# Designing an antibody Fv against a DinB-like protein

The target is a DinB-like domain-containing protein from Chloroflexota. Its site combines a long, glycine-rich loop, neighbouring helices and the end of a strand.

Target sequence: MDALGFMKQTLDFIHRGFRGAPEGLSDHQLHFVPEGQSHSVAWCMWHAARIEDLFFQQIFQGKPAEWETGGWAAKTGLPEKGFGTGQTTEDAAALRIASLEQFREYQARVAELSVAFLESASKEDLEREVKLGERTEKLGESINLHLVIHLNGHRGEVNLLRGMMGFDPVLLNQGG

Starting Fv, with heavy (HC) and light (LC) variable domains: VH: QVQLVQSGAEVKKPGASVKVSCKASGYDFDWFYMHWVRQAPGQGLEWMGEILPLIGYPNYNEKFKSRVTMTRDTSTSTVYMELSSLRSEDTAVYYCARDKNDGALGLWGQGTTVTVSS VL: DIQMTQSPSSLSASVGDRVTITCRASQGIFSFLAWYQQKPGKAPKLLIYSASRLHTGVPSRFSGSGSGTDFTFTISSLQPEDIATYYCQQYATTPTTFGQGTKLEIK

This is the structural model for those sequences.
């Protein structure tokens, strides 16, 4: 399996994890924040999708985010600006998805666009330089750090939160 | 300390351009939207546009889109707003303001007075 | 674009009075509404965001309420240092827009 194949497989696993994150949760449970913490399942879903959108559309391609072009802030009742980065613990804990249905639609579109980008990419493209402020990274390194490692960490948070509320983890026990 | 420090007052003739700078310090410059808001004498607040320094991608108010350019220099943590083809009605105080990353403007520069007169 | 209509345009009140300023959006903005105080010759200062949440360091006499299209800003007991112009801002959609302002004076 080459690097692109690995990235596609790993990202698909991450996508399915976040798609399943709200399963069986009430609205209250979706927004539950443990004492002394600031991240809910809703926050993890929002942050993951917003970061993925930022990287695959804006940073890698110079395109507007799907968040903007699809008018998703208005549809979901979420902030038009921001990604969770630099957010105070108070503001993170207060984040609420007003329409889970609309948010899952946004999430699905982001995943679809990310997969399309990876399917169009070559091994040579992974060596292309991308810019994050004053830093320069190779595309492959940027995907690994910001999309694979980072988002999978938040998927772990989702499963911890689900477990605290008495629900099965998503995908972890997909025995079978 | 977290602050935004703007360049000094400017006096310009009609038809000229002005470039106002806003130097940020004390926070992670790249990850917060920076906005430009102006206020004509005795008037309210008018949003001109925004830029995310991480990517340098501006969004402009349509009213100004043909005359405004917003840029940033990540090495100096500075954003710029340039307004061209100046008219007398462009006389105003120009503010930079940092987004809280939800759209509210929690931190403001001291303002830069631009006077356009013949 | 979303129009923000602020009322009243000016207001005089005595120290200790309860002061109320309203802001109406031309369409629903959820709770993405902020209130700013601007003293003469100074930059605006954020007081309230998300319709009702106090920004850090803002005195508790300031409060906000509302959602959808109708929003209210209240000063529970007016103080001499509260002389300023107050602005609302919607940030639900780009372009973000401000109300025309309310000039508050103290008798």
């Amino acid at each position: 399996m080459d690097a692109l194949g690995f990235m596609k497989q790993t990202l698909d696993f991450i996508h399915r994890g976040f798609r399943g994150a709200p399963e069986g949760l009430s609205d209250h449970q979706l927004h539950f924040v443990p004492e002394g913490q600031s991240h809910s399942v809703a926050w993890c879903m929002w942050h993951a999708a917003r970061i993925e959108d930022l990287f695959f559309q804006q940073i890698f391609q110079g395109k507007p985010a799907e968040w903007e072009t699809g008018g998703w802030a208005a549809k979901t009742g979420l902030p038009e600006k921001g990604f969770g980065t630099g957010q105070t613990t108070e503001d993170a804990a207060a984040l609420r998805i007003a329409s889970l249905e609309q948010f899952r639609e946004y999430q699905a579109r982001v995943a679809e666009l990310s997969v399309a980008f990876l399917e169009s990419a070559s091994k040579e493209d992974l060596e292309r330089e991308v810019k994050l402020g004053e830093r320069t990274e190779k595309l492959g390194e940027s995907i690994n750090l910001h999309l694979v490692i980072h988002l999978n960490g938040h998927r772990g948070e989702v499963n911890l939160l689900r477990g605290m509320m008495g629900f099965d983890p998503v995908l972890l026990n997909q025995g079978g | 300390q977290v602050q935004l420090v703007q360049s000094g007052a400017e006096v310009k003739k009609p038809g000229a351009s002005v470039k106002v700078s806003c130097k940020a310090s004390g926070y992670d410059f790249d990850w917060f939207y920076m906005h430009w808001v102006r206020q004509a004498p005795g008037q309210g607040l008018e949003w001109m546009g925004e830029i995310l320094p991480l990517i340098g991608y501006p969004n402009y108010n349509e009213k100004f889109k043909s005359r405004v350019t917003m840029t940033r220099d990540t090495s100096t943590s500075t954003v710029y707003m340039e307004l061209s083809s100046l008219r007398s009605e462009d006389t105003a105080v120009y503010y930079c303001a940092r987004d809280k990353n939800d759209g509210a403007l929690g931190l403001w520069g001291q303002g830069t007075t631009v006077t356009v007169s013949s | 674009d979303i129009q923000m209509t602020q009322s009243p345009s000016s207001l005089s009140a005595s120290v200790g009075d309860r002061v109320t300023i309203t802001c109406r959006a031309s369409q629903g903005i959820f709770s993405f509404l902020a209130w700013y105080q601007q003293k003469p010759g100074k930059a605006p200062k954020l007081l309230i965001y998300s319709a009702s949440r106090l920004h850090t360091g803002v005195p508790s006499r300031f409060s906000g309420s509302g959602s959808g299209t109708d929003f209210t800003f209240t000063i529970s007991s007016l103080q001499p240092e509260d002389i300023a112009t107050y602005y609302c801002q919607q940030y639900a959609t780009t372009p973000t827009t401000f109300g025309q302002g309310t000039k508050l004076e103290i008798k």

Numbering is sequential along each chain, and residues without HC or LC belong to the target. Nothing here has been made or tested; all structures and binding effects are predictions. Each step edits the working design, the best so far, and is compared with it.

## Around target F83 and L132

Step 1. Could HC D30S, HC L54M, LC F32L and LC R53Y weaken the interaction?

Result: Yes, it is predicted to weaken greatly. Originally, HC D30 grazes L132–E134, HC L54 packs against L132, LC F32 covers G77–P79, and LC R53 forms a salt bridge with D91. The variant has no reliable pose, so the cause cannot be traced.

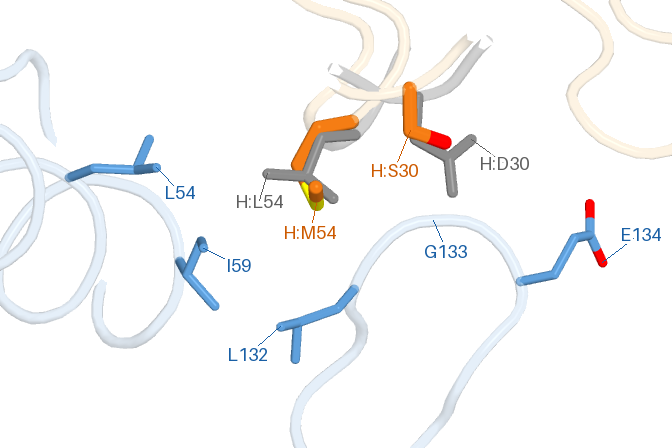
HC L54M and HC D30S near target L132–E134, with old side chains gray, new ones orange and target residues blue. Each close-up shows one of several predicted models, with close polar atoms joined by dashes; a bond that most other predictions lack is treated as absent in the text.

Step 2. Do HC F32L, HC Y33Q, LC F32E and LC Y91N undermine what the working design does well?

Result: Yes, predicted binding falls. HC L32 loses packing on G86, HC Q33 keeps K81 but loses F83, and LC E32 only skims G77–P79. LC 91 grazes E80 either way. Stripping aromatic rings from this loop may explain the decline.

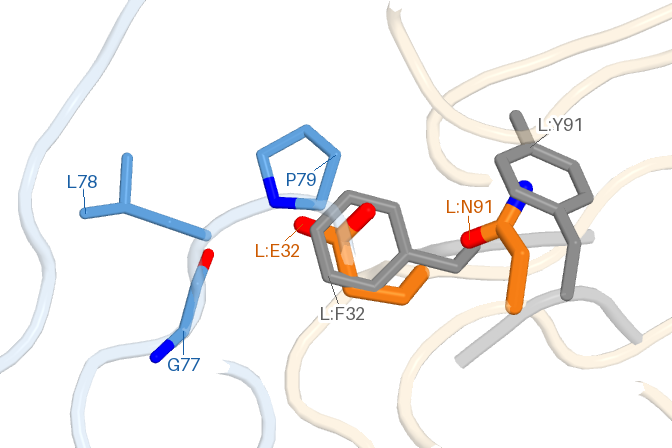
LC F32E and LC Y91N with target G77, L78 and P79.

Step 3. Where does the HC W31N variant land relative to the working design?

Result: Far below it in predicted binding. This CDR-H1 tryptophan lies against L54, F83 and T85, while asparagine reaches only T85. HC Y33 also loses F83. The greasy patch apparently needs a broad, nonpolar partner.

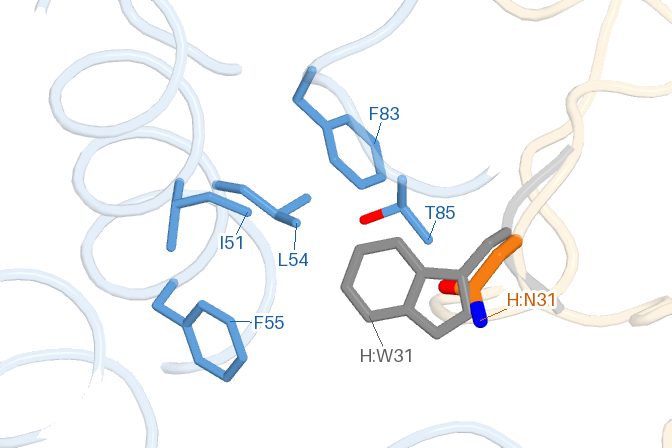
HC W31N beside target L54, F83 and T85.

Step 4. How would you describe the impact of HC L54F, HC D102S, LC F32L and LC Y91F?

Result: Strongly negative, by prediction. HC F54 keeps the backbone hydrogen bond to G133 and adds packing on I59, and LC F91 still just brushes E80. However, HC S102 and LC L32 both lose P79, though the serine gains a backbone bond to K81. Uncovering the proline is one possible cause.

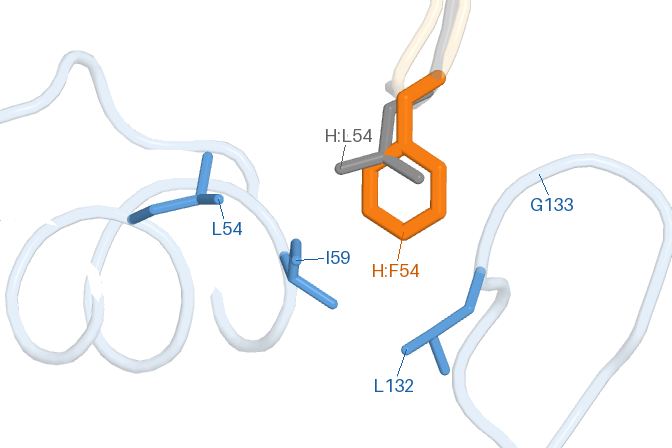
HC L54F near target I59, L132 and G133.

## Target E68 and D91

Step 5. Is HC N59Y likely to improve, impair or maintain binding?

Result: It is predicted to impair it. The CDR-H2 asparagine hardly meets E68 and K81, whereas tyrosine hydrogen-bonds to Q58 and E68. These added contacts do not explain the loss.

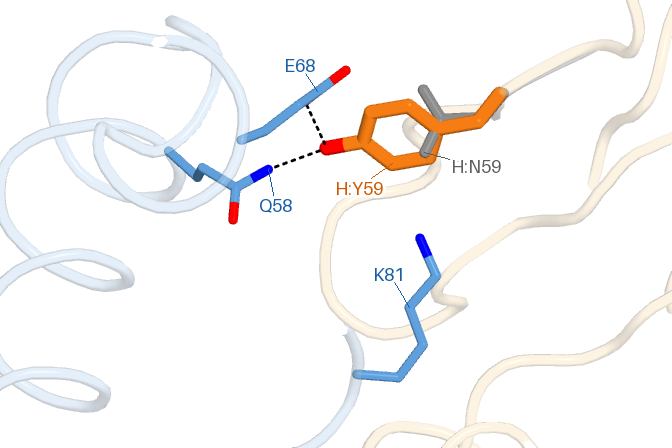
HC N59Y with target Q58, E68 and K81.

Step 6. Would LC R53K strengthen the binder's grip?

Result: No, the modelled grip weakens. Lysine keeps the positive charge in CDR-L2 but loses the salt bridge to D91. Arginine's longer reach and forked tip probably suit this carboxylate better.

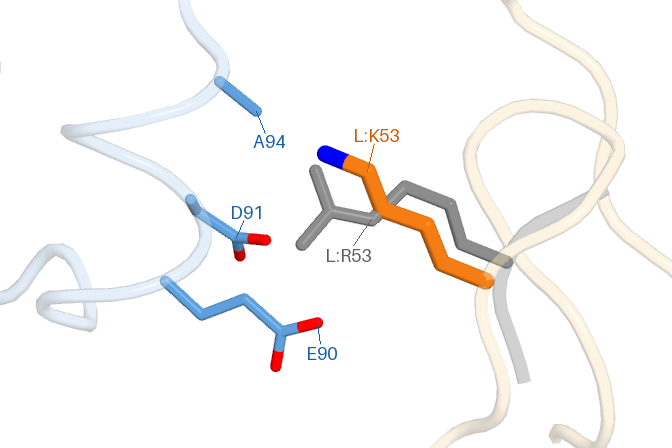
LC R53K near target E90, D91 and A94.

## Along the long target loop

Step 7. Could HC N101D, LC F30Y, LC T94N and LC P95T weaken the interaction?

Result: Unlikely; it is predicted to strengthen, and this becomes the working design. In CDR-H3, HC 101 exchanges a hydrogen bond to the T85 backbone for bonds to the backbone of G82, F83 and G84. A carboxylate suits the exposed amides of such a loop. LC Y30 adds a bond to the A74 backbone, LC N94 bonds to E68 instead of E80, and LC 95 makes no lasting contact. No edit can be credited alone.

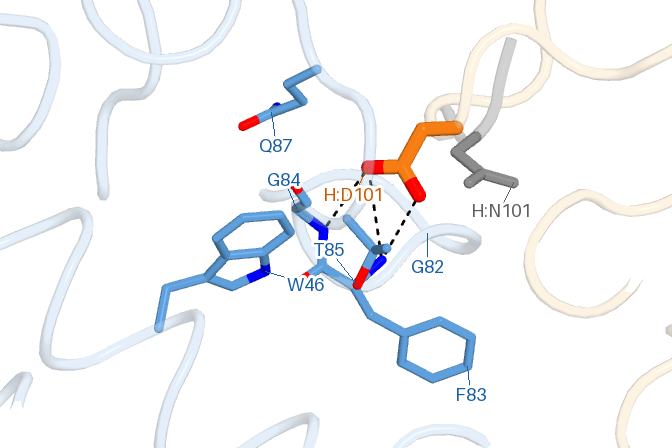
HC N101D beside target G82, F83, G84 and Q87.

Step 8. Do HC F32L, HC Y57K, HC P58K and LC F32W undermine the working design?

Result: No, they are predicted to build on it, and all carry forward. HC K57 gives up tyrosine's contacts with Q58 and G62 for a salt bridge to E68. LC W32 keeps L78 and P79 covered, though not G77. HC L32 loosens from G86, and HC 58 stays clear of the target. The charge pair and larger ring are plausible contributors.

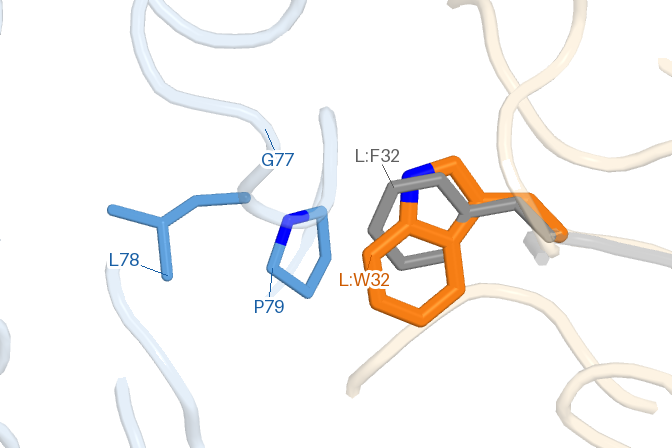
LC F32W with target G77, L78 and P79.

Step 9. Where does the LC S31K variant land?

Result: Above the working design in predicted binding, so it takes over. Neither residue at this CDR-L1 position holds a steady target contact, and LC Y30 loses its packing on A74. The contacts leave the gain unexplained.

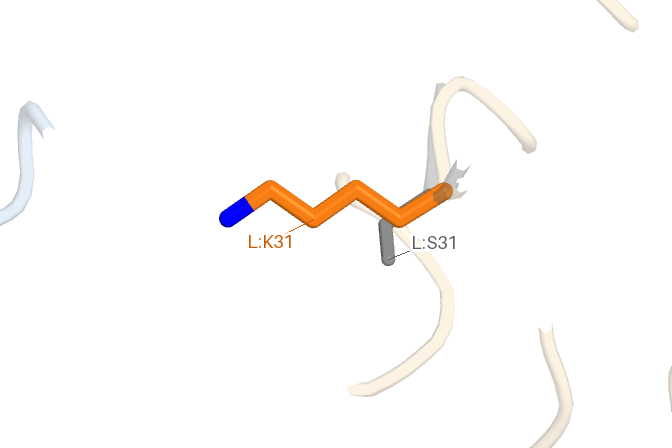
LC S31K, with no target residue near enough to draw.

## CDR-H3 and the surrounding contacts

Step 10. What is the impact of HC I55V, HC D102W, HC G103N and LC Y30L?

Result: Strongly negative, as computed. The shorter HC V55 and LC L30 withdraw from Q58/I59 and G77, respectively. HC W102 extends from P79 to D91 and L95, and HC N103 presses on K81, while HC D101 loses its backbone bond to G82. Extra bulk may displace CDR-H3, though the lost packing could also matter.

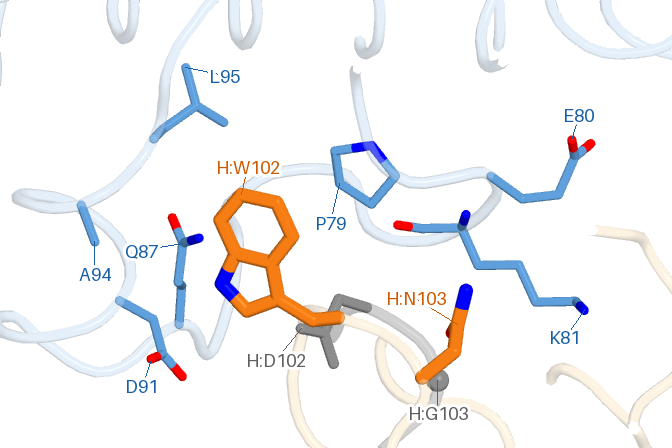
HC D102W and HC G103N near target P79, K81, D91 and L95.

Step 11. Are HC H35N, HC K57R, LC Y30M and LC Y49N likely to improve, impair or maintain binding?

Result: They are predicted to impair it. HC R57 preserves the E68 salt bridge, and LC M30 packs against A74 as well as G77. HC N35 loses a faint touch on K81, and LC N49 lets go of D91. Which change matters is unclear.

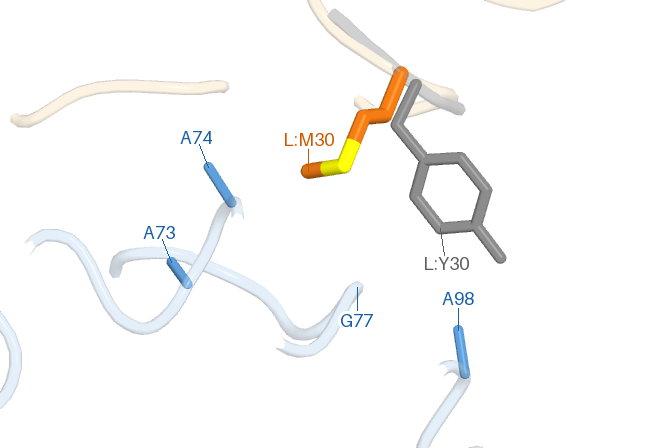
LC Y30M beside target A74 and G77.

Step 12. Would HC G103Y strengthen the grip?

Result: No, the predicted grip is far weaker. Glycine only skims K81, while tyrosine packs against P79 and D91. But HC D101 loses its backbone bond to G82, as in step 10, and now sits near the like-charged D91. A larger residue here seems to push CDR-H3 out of position.

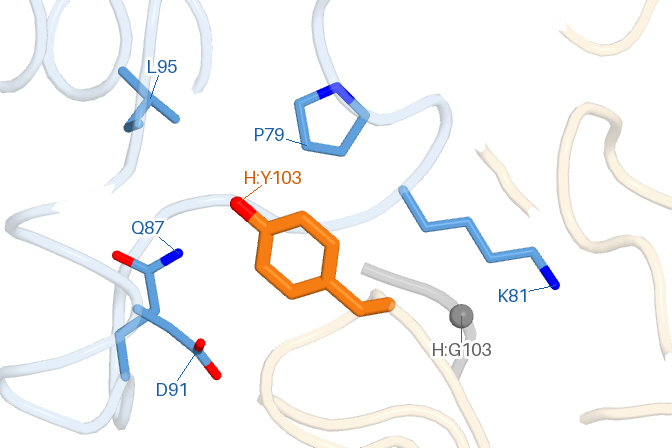
HC G103Y near target P79, K81 and D91.

Step 13. Could HC L52N, HC I55T, HC D101E and LC A92H weaken the interaction?

Result: Yes, severely by prediction, and no dependable pose emerges. Polar residues replace HC L52, which packs on F83, and HC I55, which packs on Q58 and I59. Glutamate lengthens the side chain fitted to G82–G84, and histidine enlarges a position grazing E80. Any of these could contribute.

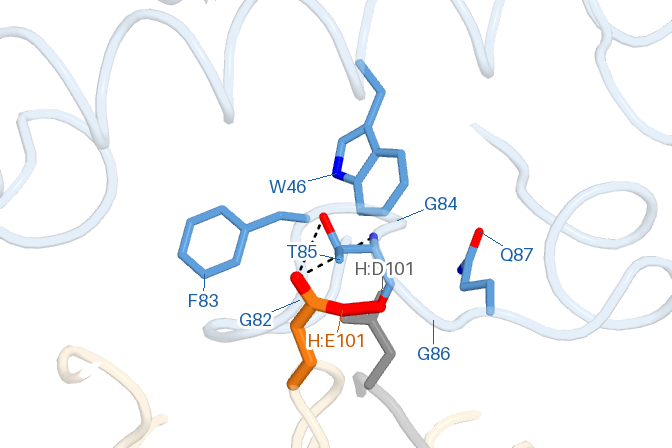
HC D101E with target G82, F83 and G84.

Step 14. Do HC L32V, HC L52Y, HC D102N and LC Y49F undermine the working design?

Result: Yes, predicted binding drops sharply. HC V32 remains marginal near G86, HC Y52 keeps F83, HC N102 keeps P79, and LC F49 loses the hydrogen bond to D91. The unedited HC W31 comes away from I51, L54 and F83, echoing step 3. Crowding by HC Y52 is a possible cause.

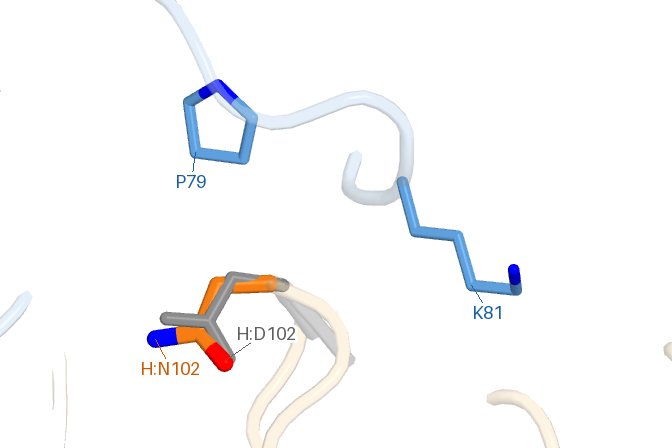
HC D102N beside target P79 and K81.

Step 15. Where does the LC Y49S variant land?

Result: On par in predicted binding, so the working design stays. Serine abandons this framework tyrosine's hydrogen bond and packing with D91. That contact appears dispensable, suggesting that its loss alone does not explain steps 11 and 14.

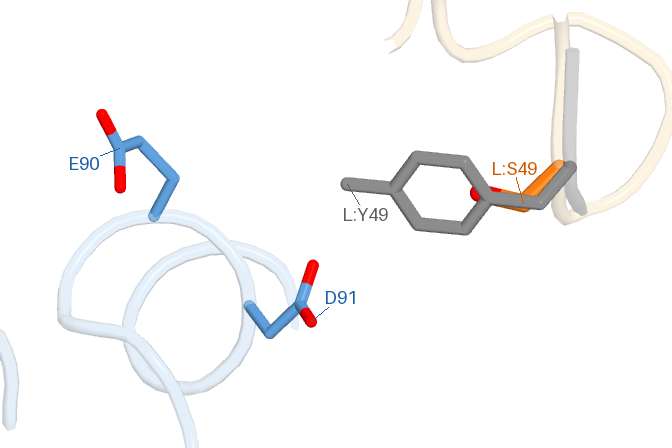
LC Y49S near target E90 and D91.

## What the target wants

The best design combines the edits of steps 7, 8 and 9. It has a confidently modelled interface and is predicted to bind far better than the start.

Final sequence: VH: QVQLVQSGAEVKKPGASVKVSCKASGYDFDWLYMHWVRQAPGQGLEWMGEILPLIGKKNYNEKFKSRVTMTRDTSTSTVYMELSSLRSEDTAVYYCARDKDDGALGLWGQGTTVTVSS VL: DIQMTQSPSSLSASVGDRVTITCRASQGIYKWLAWYQQKPGKAPKLLIYSASRLHTGVPSRFSGSGSGTDFTFTISSLQPEDIATYYCQQYATNTTTFGQGTKLEIK

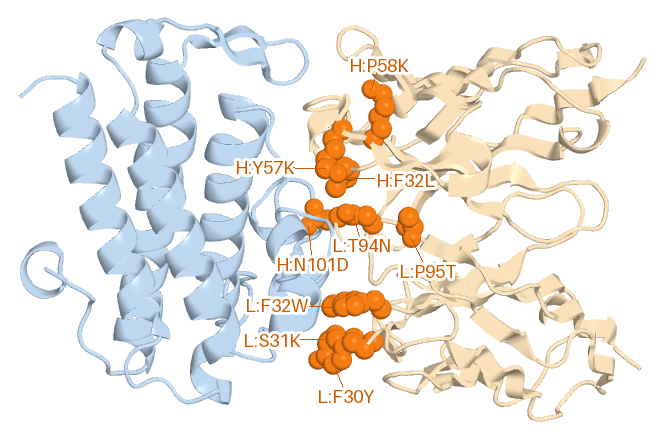
The final complex, with the target pale blue, the binder pale orange and side chains that differ from the start as orange spheres.

The predictions most clearly favor tryptophan at HC 31 against I51, L54 and F83, glycine at HC 103, and arginine at LC 53 facing E90 and D91. LC K31 also helps, for no evident reason.

Evidence from combined edits supports aspartate at HC 101 for the G82–G84 backbone, a positive charge at HC 57 for E68, and an aromatic ring at LC 32 over L78 and P79. The best design also retains nonpolar HC L52, L54 and I55, and the salt bridges from HC E50 to K81 and HC K100 to D91.

The predictions argue against shrinking HC 31, enlarging HC 103, or placing lysine at LC 53 or tyrosine at HC 59. They favor preserving the fit against the hydrophobic patch and the long loop over simply adding contacts.